# Mutating a nanobody against a bacterial HTH arsR-type domain-containing protein

The target was a bacterial HTH arsR-type domain-containing protein.

Target sequence: MNKGNAILTPDAKELDALSELHKALGDYTRIRILWLLMKREWCVSELAGEMKMTESAISHQLRILRSARLVIGHKAGKNVFYSLTDEHVRWILEKTYDHISEQ

Starting nanobody, numbered sequentially rather than by an antibody scheme: QVQLVESGGGLVQPGGSLRLSCAASGFNLKLYNMYWVRQPPGKGLEWVSGILGLEGTTIYADSVEGRFTIIRDNDKKMVYLQMTSLKTEDTAVYYCAKGYMTYNGIRIDYEGQGTQVTVSS

Backbone model:
């Protein structure tokens, strides 16, 4: 037996976490935010202006993304700036983009 | 894995021209900010030019604007720096970089080995 075969399928907790991650990704507005974050950090007011949405609406979306660990925030002066959590998130965005762009 | 390989450096006289090349692999080039940075002799890295994300907006340091042109060819997975009107002050090792704009600057995530440009009589 290959010991890896016994864990080739994620367990129930892992499937739940994967499902929640994909639900967070599966929203048009949240995808737009993630793609803006591909290029640079943004604070809430900047995102609100760029997306023509209220700061409250942007903050709501960022909270969902943060809960799914897709974005992180850090304080810089009076503002919190957001970026993608890590290179895995960038890779997910890139590979899904590649997939829809293939013939 | 991300790889960036620079080439095209050399010795050139003041007023001359060079075109630097950067072969990029391991990522989808058109989605990311790409930069040229340089390290003059005995100095730290300084930013030269960038081509930003999917939109392809170009930016230049004041010292090179009007003389250098950054070009990205997504199909060939190449980034170029066309340099003209070269000055002795342009002497440096030039690096191609994959980077990210932070709230207060540019973070370089990956860079190549560099290519030497020497501008002298």
């Amino acid at each position: 037996m290959n010991k890896g075969n016994a864990i080739l399928t994620p367990d129930a907790k892992e499937l739940d976490a994967l499902s929640e991650l994909h639900k967070a990704l599966g929203d048009y507005t949240r995808i737009r935010i993630l793609w803006l974050l591909m290029k640079r950090e943004w604070c809430v007011s900047e995102l609100a202006g760029e997306m023509k949405m209220t700061e409250s609406a942007i903050s709501h979306q960022l909270r969902i993304l943060r809960s799914a660990r897709l974005v992180i925030g850090h304080k810089a002066g009076k503002n919190v700036f957001y970026s993608l959590t890590d290179e895995h998130v960038r890779w997910i965005l890139e590979k899904t983009y590649d997939h829809i762009s293939e013939q | 894995q991300v790889q960036l390989v620079e080439s095209g450096g050399g010795l050139v006289q003041p007023g001359g021209s060079l075109r630097l090349s950067c072969a990029a692999s391991g990522f989808n080039l058109k989605l990311y900010n790409m930069y040229w940075v340089r390290q003059p002799p005995g100095k730290g890295l300084e930013w030269v030019s960038g081509i930003l994300g999917l939109e392809g907006t170009t930016i230049y340091a004041d010292s090179v604007e009007g003389r250098f042109t950054i070009i990205r060819d997504n199909d060939k997975k190449m980034v170029y720096l066309q340099m003209t009107s070269l000055k002795t002050e342009d002497t440096a090792v030039y690096y191609c970089a994959k980077g990210y704009m932070t709230y207060n600057g540019i973070r370089i995530d990956y860079e190549g080995q560099g290519t030497q440009v020497t501008v002298s009589s």

Every structure and outcome described here was predicted by a computer model, and none was measured in an experiment.

## K98L

The first candidate put leucine in place of the nanobody's Lys98, which only grazed the target's Glu87. It ranked about the same as the starting design, which remained the running best and the base for further mutations. Leu98 made no lasting contact with the target, and nearby packing shifted a little. The lysine's charge probably contributed little to the interface.

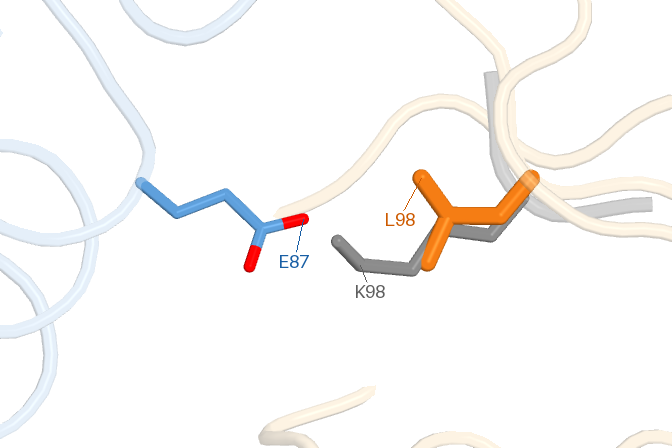
K98L beside the target's Glu87, with the old side chain in gray, the new one in orange and the target in blue. Throughout, dashed lines are the polar contacts of just the one model drawn; a bond that most other predictions lack is treated as absent in the text.

## Y100K

The nanobody's Tyr100 lay against target residues Met38 through Glu41 and Arg90, and hydrogen-bonded to the backbone of Leu37 and Arg40. With lysine in its place, the candidate ranked far worse and was dropped. The model could no longer place the nanobody with confidence. A flexible, positive side chain was probably a poor substitute for a broad ring among the target's lysine and arginines.

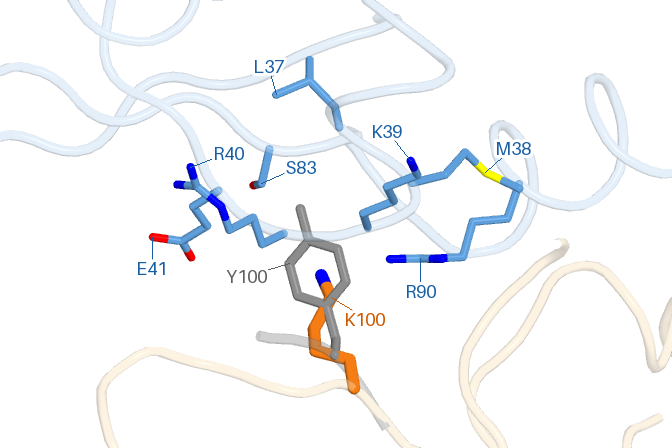
Y100K with target residues Leu37 through Glu41, Ser83 and Arg90.

## L31A

This mutation shortened the nanobody's Leu31, which rested against Trp35, Glu94 and Tyr97 on the target's helices. The candidate ranked far worse, so leucine stayed. No reliable binding mode emerged. Alanine's single methyl group probably could not reach the two aromatic rings, leaving a hydrophobic patch uncovered.

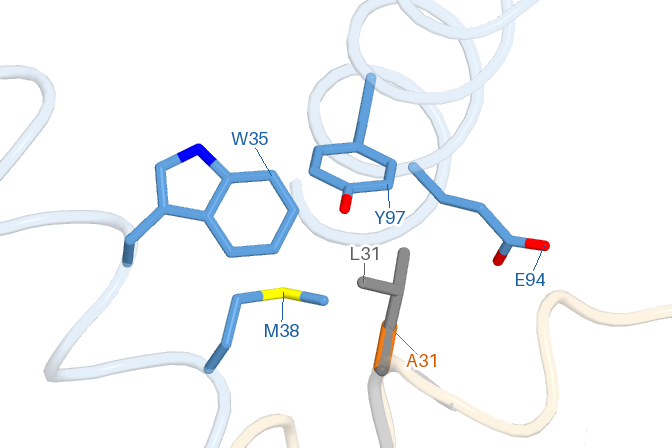
L31A laid onto the earlier design's pose, with target residues Trp35, Met38, Glu94 and Tyr97.

## E55W + M101Y

Two nanobody residues changed together. Glu55 had formed a salt bridge with the target's Lys39, while Met101 had touched Arg40 and made backbone-to-backbone hydrogen bonds with Lys39 and Glu41. The pair ranked far worse than the running best and was discarded. The predicted complex was too uncertain to show new contacts. Losing the salt bridge or crowding the target's loop with a ring could have been responsible, but the two effects were not separated.

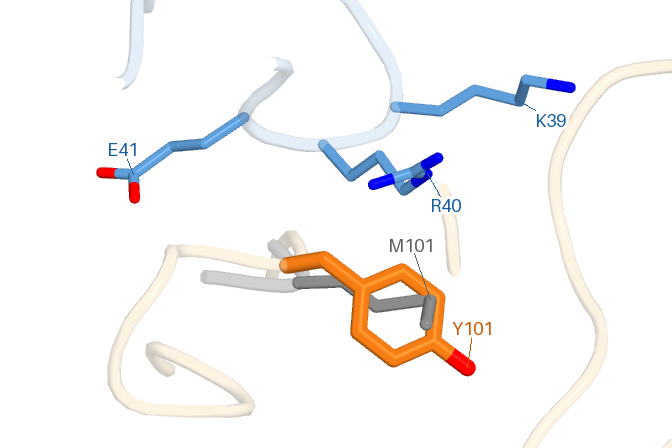
M101Y laid onto the earlier design's pose, near the target's Lys39, Arg40 and Glu41.

## N33Y

Tyrosine replaced the nanobody's Asn33, which hydrogen-bonded to the backbone of the target's Lys39. This candidate ranked far worse, and asparagine was kept. The model found no convincing placement for the nanobody. A hydrogen bond to a backbone demands a particular distance and angle, which the short amide probably met and the much longer tyrosine could not.

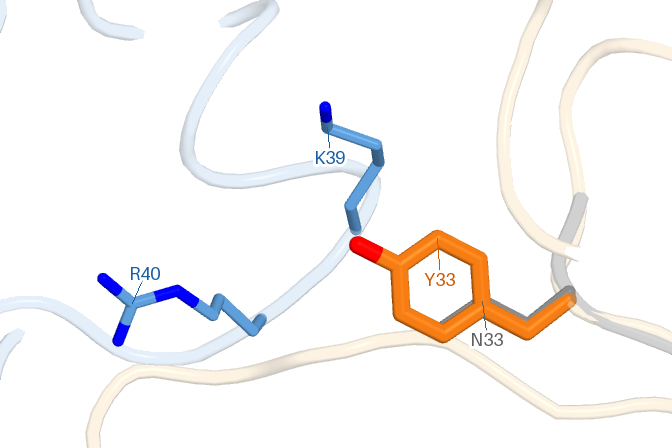
N33Y laid onto the earlier design's pose, beside the target's Lys39 and Arg40.

## F27M + L31I + Y32R

Three mutations fell in the nanobody's first binding loop. Phe27 had brushed the target's Glu94, Leu31 had contacted Trp35, Glu94 and Tyr97, and Tyr32 had lain against Met38 and Glu94, hydrogen-bonding to the latter. The combination ranked worse and was not carried forward. Its contacts could not be predicted reliably. Isoleucine branches closer to the backbone than leucine, and arginine lacks tyrosine's ring, so the loop may have fitted less well, though no single mutation could be blamed.

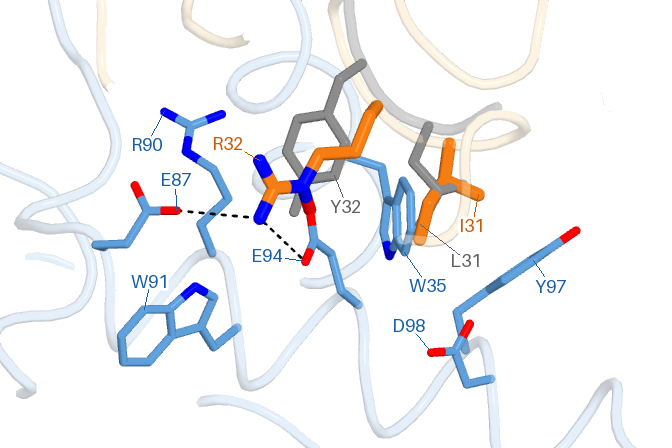
L31I and Y32R with target residues including Trp35, Arg90, Glu94 and Tyr97.

## M101W

The nanobody's Met101, which lay along the target's Arg40 and paired its backbone with Lys39 and Glu41, became tryptophan. The result ranked far worse, leaving the running best unchanged. No trustworthy complex was predicted. The bulky double ring may have prevented the close approach that backbone pairing requires.

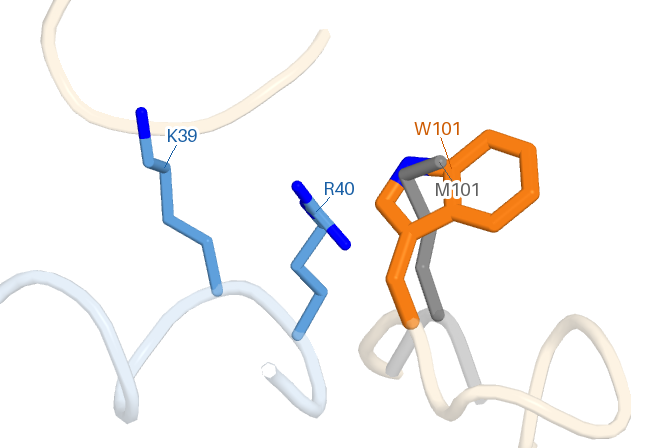
M101W laid onto the earlier design's pose, with the target's Lys39 and Arg40.

## Y32F

This mutation removed the hydroxyl from the nanobody's Tyr32, which touched the target's Met38 and Glu94 and hydrogen-bonded to Glu94. The candidate ranked about level with the running best, and tyrosine stayed. Phe32 lost the hydrogen bond but kept both packing contacts and added one with Arg90. This suggested that the ring mattered more than its hydroxyl.

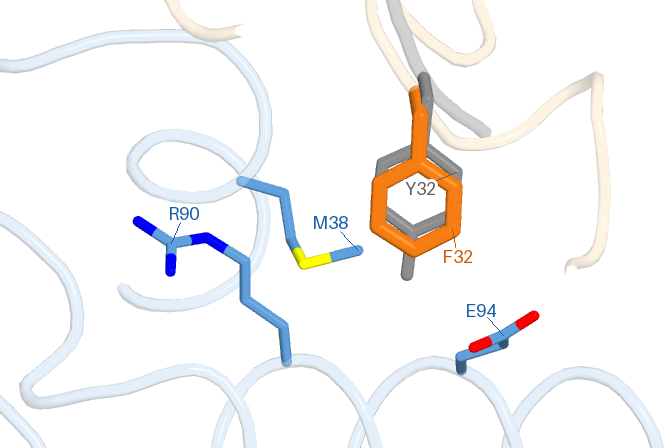
Y32F among the target's Met38, Arg90 and Glu94.

## Y103W

Tryptophan replaced the nanobody's Tyr103, which sat against Ala76 and Phe81 on the target's strands and hydrogen-bonded through its backbone to Glu41. The ranking was essentially unchanged, and the mutation was not kept. Trp103 made the same contacts as tyrosine. The site apparently had room for a larger ring but offered it nothing more.

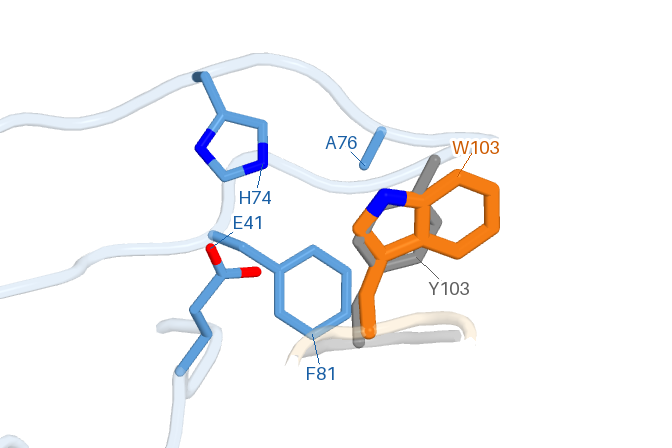
Y103W with the target's Glu41, His74, Ala76 and Phe81.

## N33Y + Y100E

Both nanobody residues changed here had hydrogen-bonded to the target's backbone, Asn33 at Lys39 and Tyr100 at Leu37 and Arg40. Tyr100 had also covered Met38 through Glu41 and Arg90. The candidate ranked far worse and was set aside, with no dependable binding mode to inspect. Because N33Y alone had already been very damaging, this result said little about glutamate at position 100.

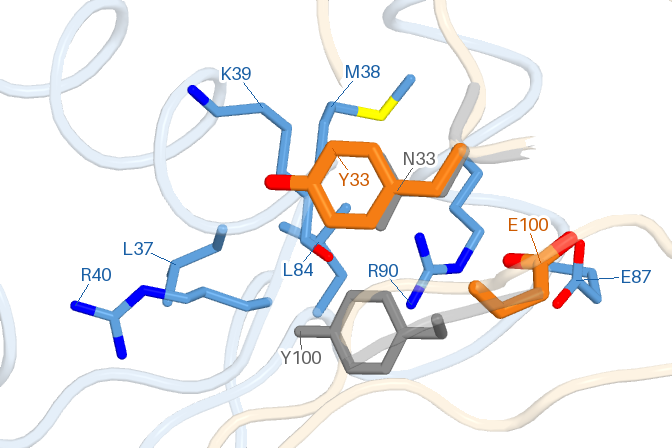
Y100E and N33Y laid onto the earlier design's pose, with target residues including Leu37 through Arg40 and Arg90.

## G53A + L54F

In the nanobody's second binding loop, Gly53 only just reached the target's Lys39, and Leu54 skimmed Tyr97. With alanine and phenylalanine at these positions, the candidate ranked better and became the running best.

Ala53 now rested against Lys39, and Phe54 lay against both Trp35 and Tyr97. The nanobody's Lys30 also gained a hydrogen bond to Tyr97. The larger side chains probably filled space at a loose edge of the interface, with phenylalanine suiting the aromatic patch, although neither mutation was tested alone.

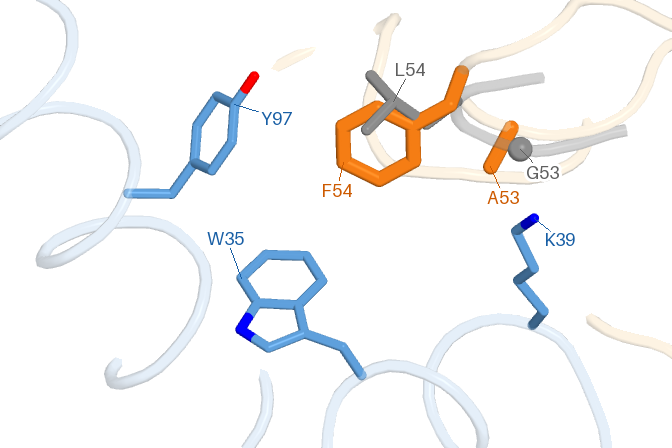
L54F and G53A with the target's Trp35, Lys39 and Tyr97.

## T102N

On the design carrying Ala53 and Phe54, asparagine replaced Thr102, which contacted the target's Glu41. The candidate ranked far worse, so threonine was retained. The model could not settle on a complex. Threonine branches next to the backbone and favors extended conformations, so it may have held its neighbors at 101 and 103 in position for their backbone hydrogen bonds.

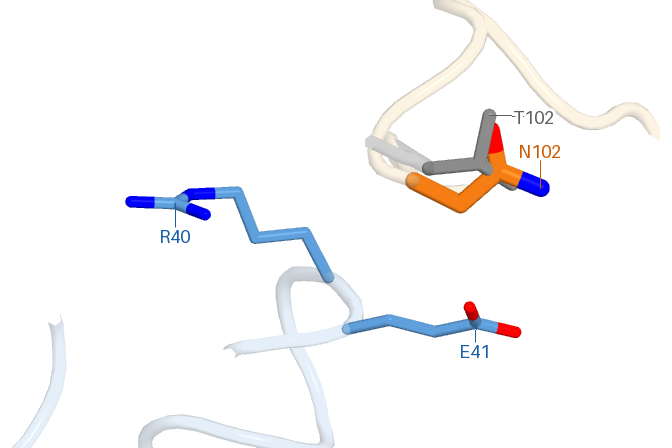
T102N beside the target's Arg40 and Glu41.

## L52E

The nanobody's Leu52, which had no consistent contact with the target, became glutamate. This candidate ranked better and took over as the running best. Glu52 made no consistent contact either, and the nanobody's Tyr100 lost its packing against the target's Lys39. The contacts did not explain the gain.

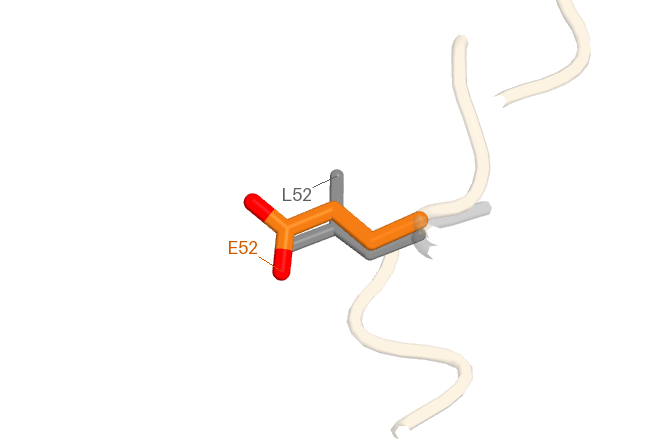
L52E, with no target residue close enough to be drawn.

## N33D + Y100N + Y110F

In the running best, the nanobody's Asn33 hydrogen-bonded to the backbone of the target's Lys39, Tyr100 leaned on Arg90, and Tyr110 lightly touched Glu87. Mutating all three gave a candidate that ranked far worse and was dropped. Its placement on the target was uncertain. Aspartate cannot donate a hydrogen bond as asparagine can, and Asn100 had no ring to offer Arg90. Either loss could have mattered, and a contribution from Y110F could not be excluded.

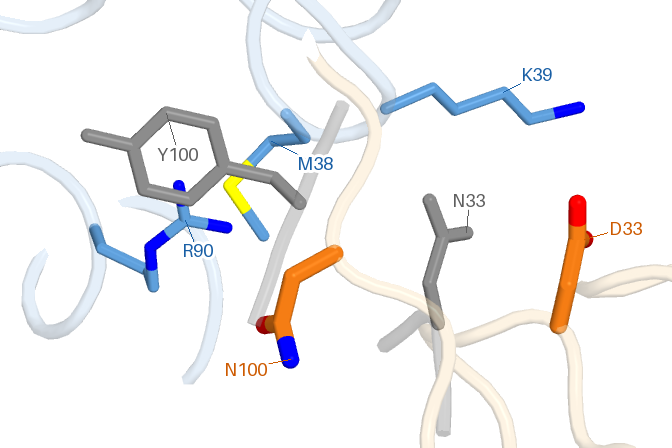
Y100N and N33D with the target's Met38, Lys39 and Arg90.

## Y100W + M101H + D109H

These mutations all lay in the nanobody's third binding loop. Tyr100 had contacted the target's Arg90, Met101 had touched Arg40 while pairing its backbone with Lys39 and Glu41, and Asp109 had sat against the similarly charged Glu87. The candidate ranked better, and all three mutations passed into the new running best.

Trp100 kept the Arg90 contact, His101 kept the Arg40 contact and the backbone bonds, and His109 had no stable partner on the target. Rings can stack against arginine's flat charged group, which may have helped at 100 or 101. Relief of charge repulsion at 109 was also conceivable, but this candidate could not distinguish among these explanations.

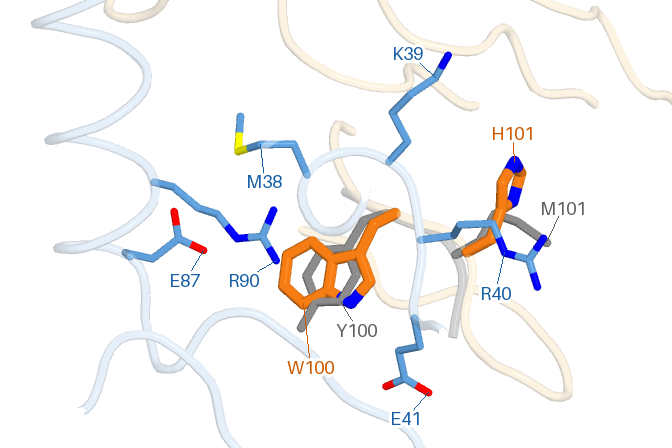
Y100W and M101H with target residues Met38 through Glu41, Glu87 and Arg90.

## W100F + T102G

This candidate shrank the nanobody's Trp100, which lay against the target's Arg90, and Thr102, which lay against Glu41. It ranked about the same, so the running best stood.

Phe100 contacted Lys39, Arg40, Glu41 and Arg90, while Gly102 scarcely reached Glu41. Elsewhere in the nanobody, Tyr32 gained contact with Arg90, Arg107 formed a salt bridge with Glu41, and His109 hydrogen-bonded to Glu87. These gains may have offset the loss of threonine. Since glycine was tolerated here, the earlier trouble with Asn102 may have reflected asparagine's own poor fit more than a strict need for branching.

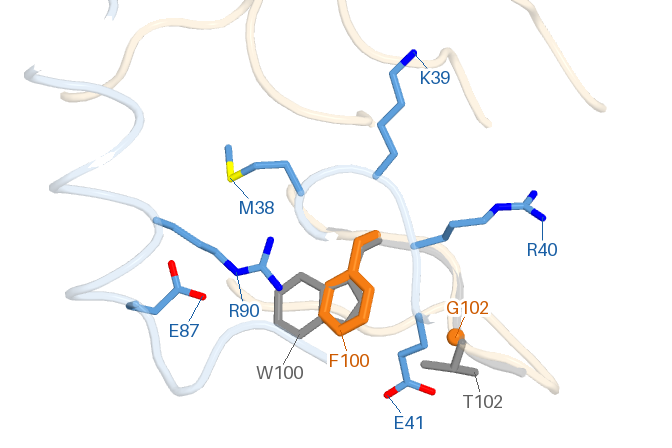
W100F and T102G with target residues Met38 through Glu41, Glu87 and Arg90.

## H109D

The nanobody's His109, which lacked a steady partner on the target, was returned to the original aspartate. The reversion ranked better and became the running best, with Trp100 and His101 still in place.

Asp109 made glancing contact with the target's Arg90, and the nanobody's Tyr32 gained packing against that arginine. A negative charge near Arg90 may have been useful despite the nearby Glu87. The result also implied that the earlier triple mutation owed its gain to Y100W, M101H or both, rather than to D109H.

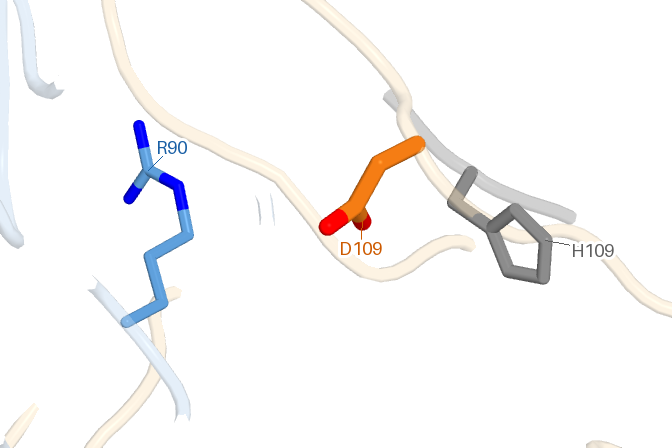
H109D beside the target's Arg90.

## Y32A + D109E

The nanobody's Tyr32 touched the target's Met38, Arg90 and Glu94 and hydrogen-bonded to Glu94, while Asp109 only brushed Arg90. With alanine and glutamate in their places, the candidate ranked far worse and was not kept.

Ala32 had no persistent target contact, and the nanobody's Tyr103 lost its backbone hydrogen bond to Glu41. Glu109 reached Arg90 and formed a salt bridge, but also came close to the negative Glu87. Since phenylalanine had been tolerated at 32, losing the ring was the likelier cause, though neither mutation was isolated.

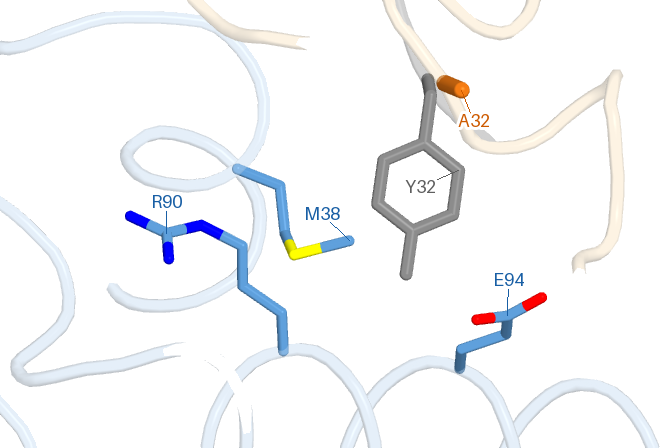
Y32A with the target's Met38, Arg90 and Glu94.

## N33W

Tryptophan replaced the nanobody's Asn33, which still hydrogen-bonded to the backbone of the target's Lys39. Against the running best, this candidate ranked far worse and was discarded. The model gave no credible arrangement of the two proteins. As with tyrosine, a large ring probably both removed the hydrogen bond and crowded a closely fitted spot.

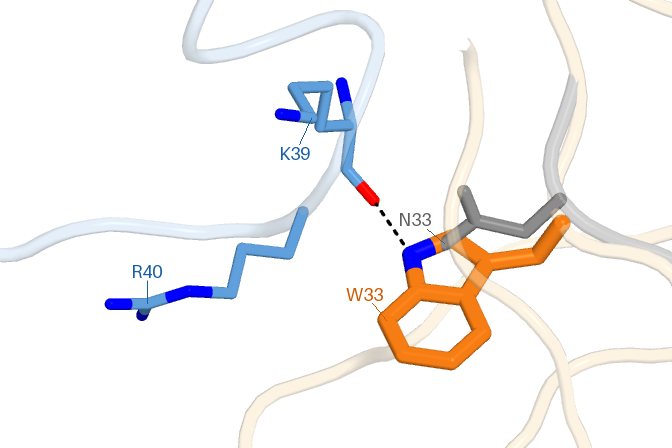
N33W beside the target's Lys39 and Arg40.

## The final design: L52E + G53A + L54F + Y100W + M101H

The best design overall was the one produced by the H109D reversion. It ranked far better than the starting nanobody, and its interface was predicted with confidence.

Final sequence: QVQLVESGGGLVQPGGSLRLSCAASGFNLKLYNMYWVRQPPGKGLEWVSGIEAFEGTTIYADSVEGRFTIIRDNDKKMVYLQMTSLKTEDTAVYYCAKGWHTYNGIRIDYEGQGTQVTVSS

In the final modelled complex, the nanobody's Trp100 lay against both Arg40 and Arg90 of the target, and its Tyr110 hydrogen-bonded to Glu87.

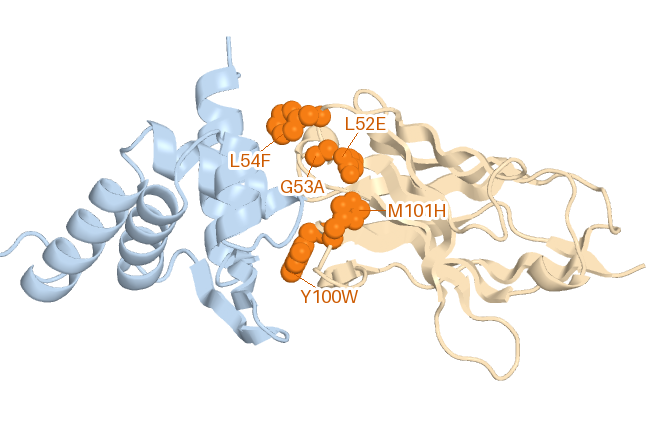
The whole final complex, with the target in pale blue, the nanobody in pale orange and the side chains that differ from the start as orange spheres.

## What this target wanted from a binder

On the target's helices, the predictions favored hydrophobic and aromatic side chains. The nanobody's Leu31 and Phe54 covered Trp35 and Tyr97, while a ring at position 32, either tyrosine or phenylalanine, met Met38, Arg90 and Glu94. Asn28 and Lys30 added hydrogen bonds to these helices, though neither was mutated.

Around the target's Lys39 through Glu41, the predictions favored close fit and backbone hydrogen bonds. That meant asparagine at nanobody position 33, histidine or methionine at 101 and threonine at 102, with Ala53 resting against Lys39. Glycine at 102 was tolerated alongside Phe100. Every well-ranked design had an aromatic residue at 100, near the target's arginines, and either tyrosine or tryptophan served at 103 against Ala76 and Phe81. At the margins, aspartate was preferred to histidine at 109 and glutamate to leucine at 52, the latter for no visible reason.

The predictions argued against large rings at 33, tryptophan at 101, lysine at 100, asparagine at 102, and alanine at 31 and probably at 32. Extra contacts, even salt bridges, did not reliably improve the ranking. The favored designs preserved the central rings and backbone pairing while filling loose space at the edge of the interface.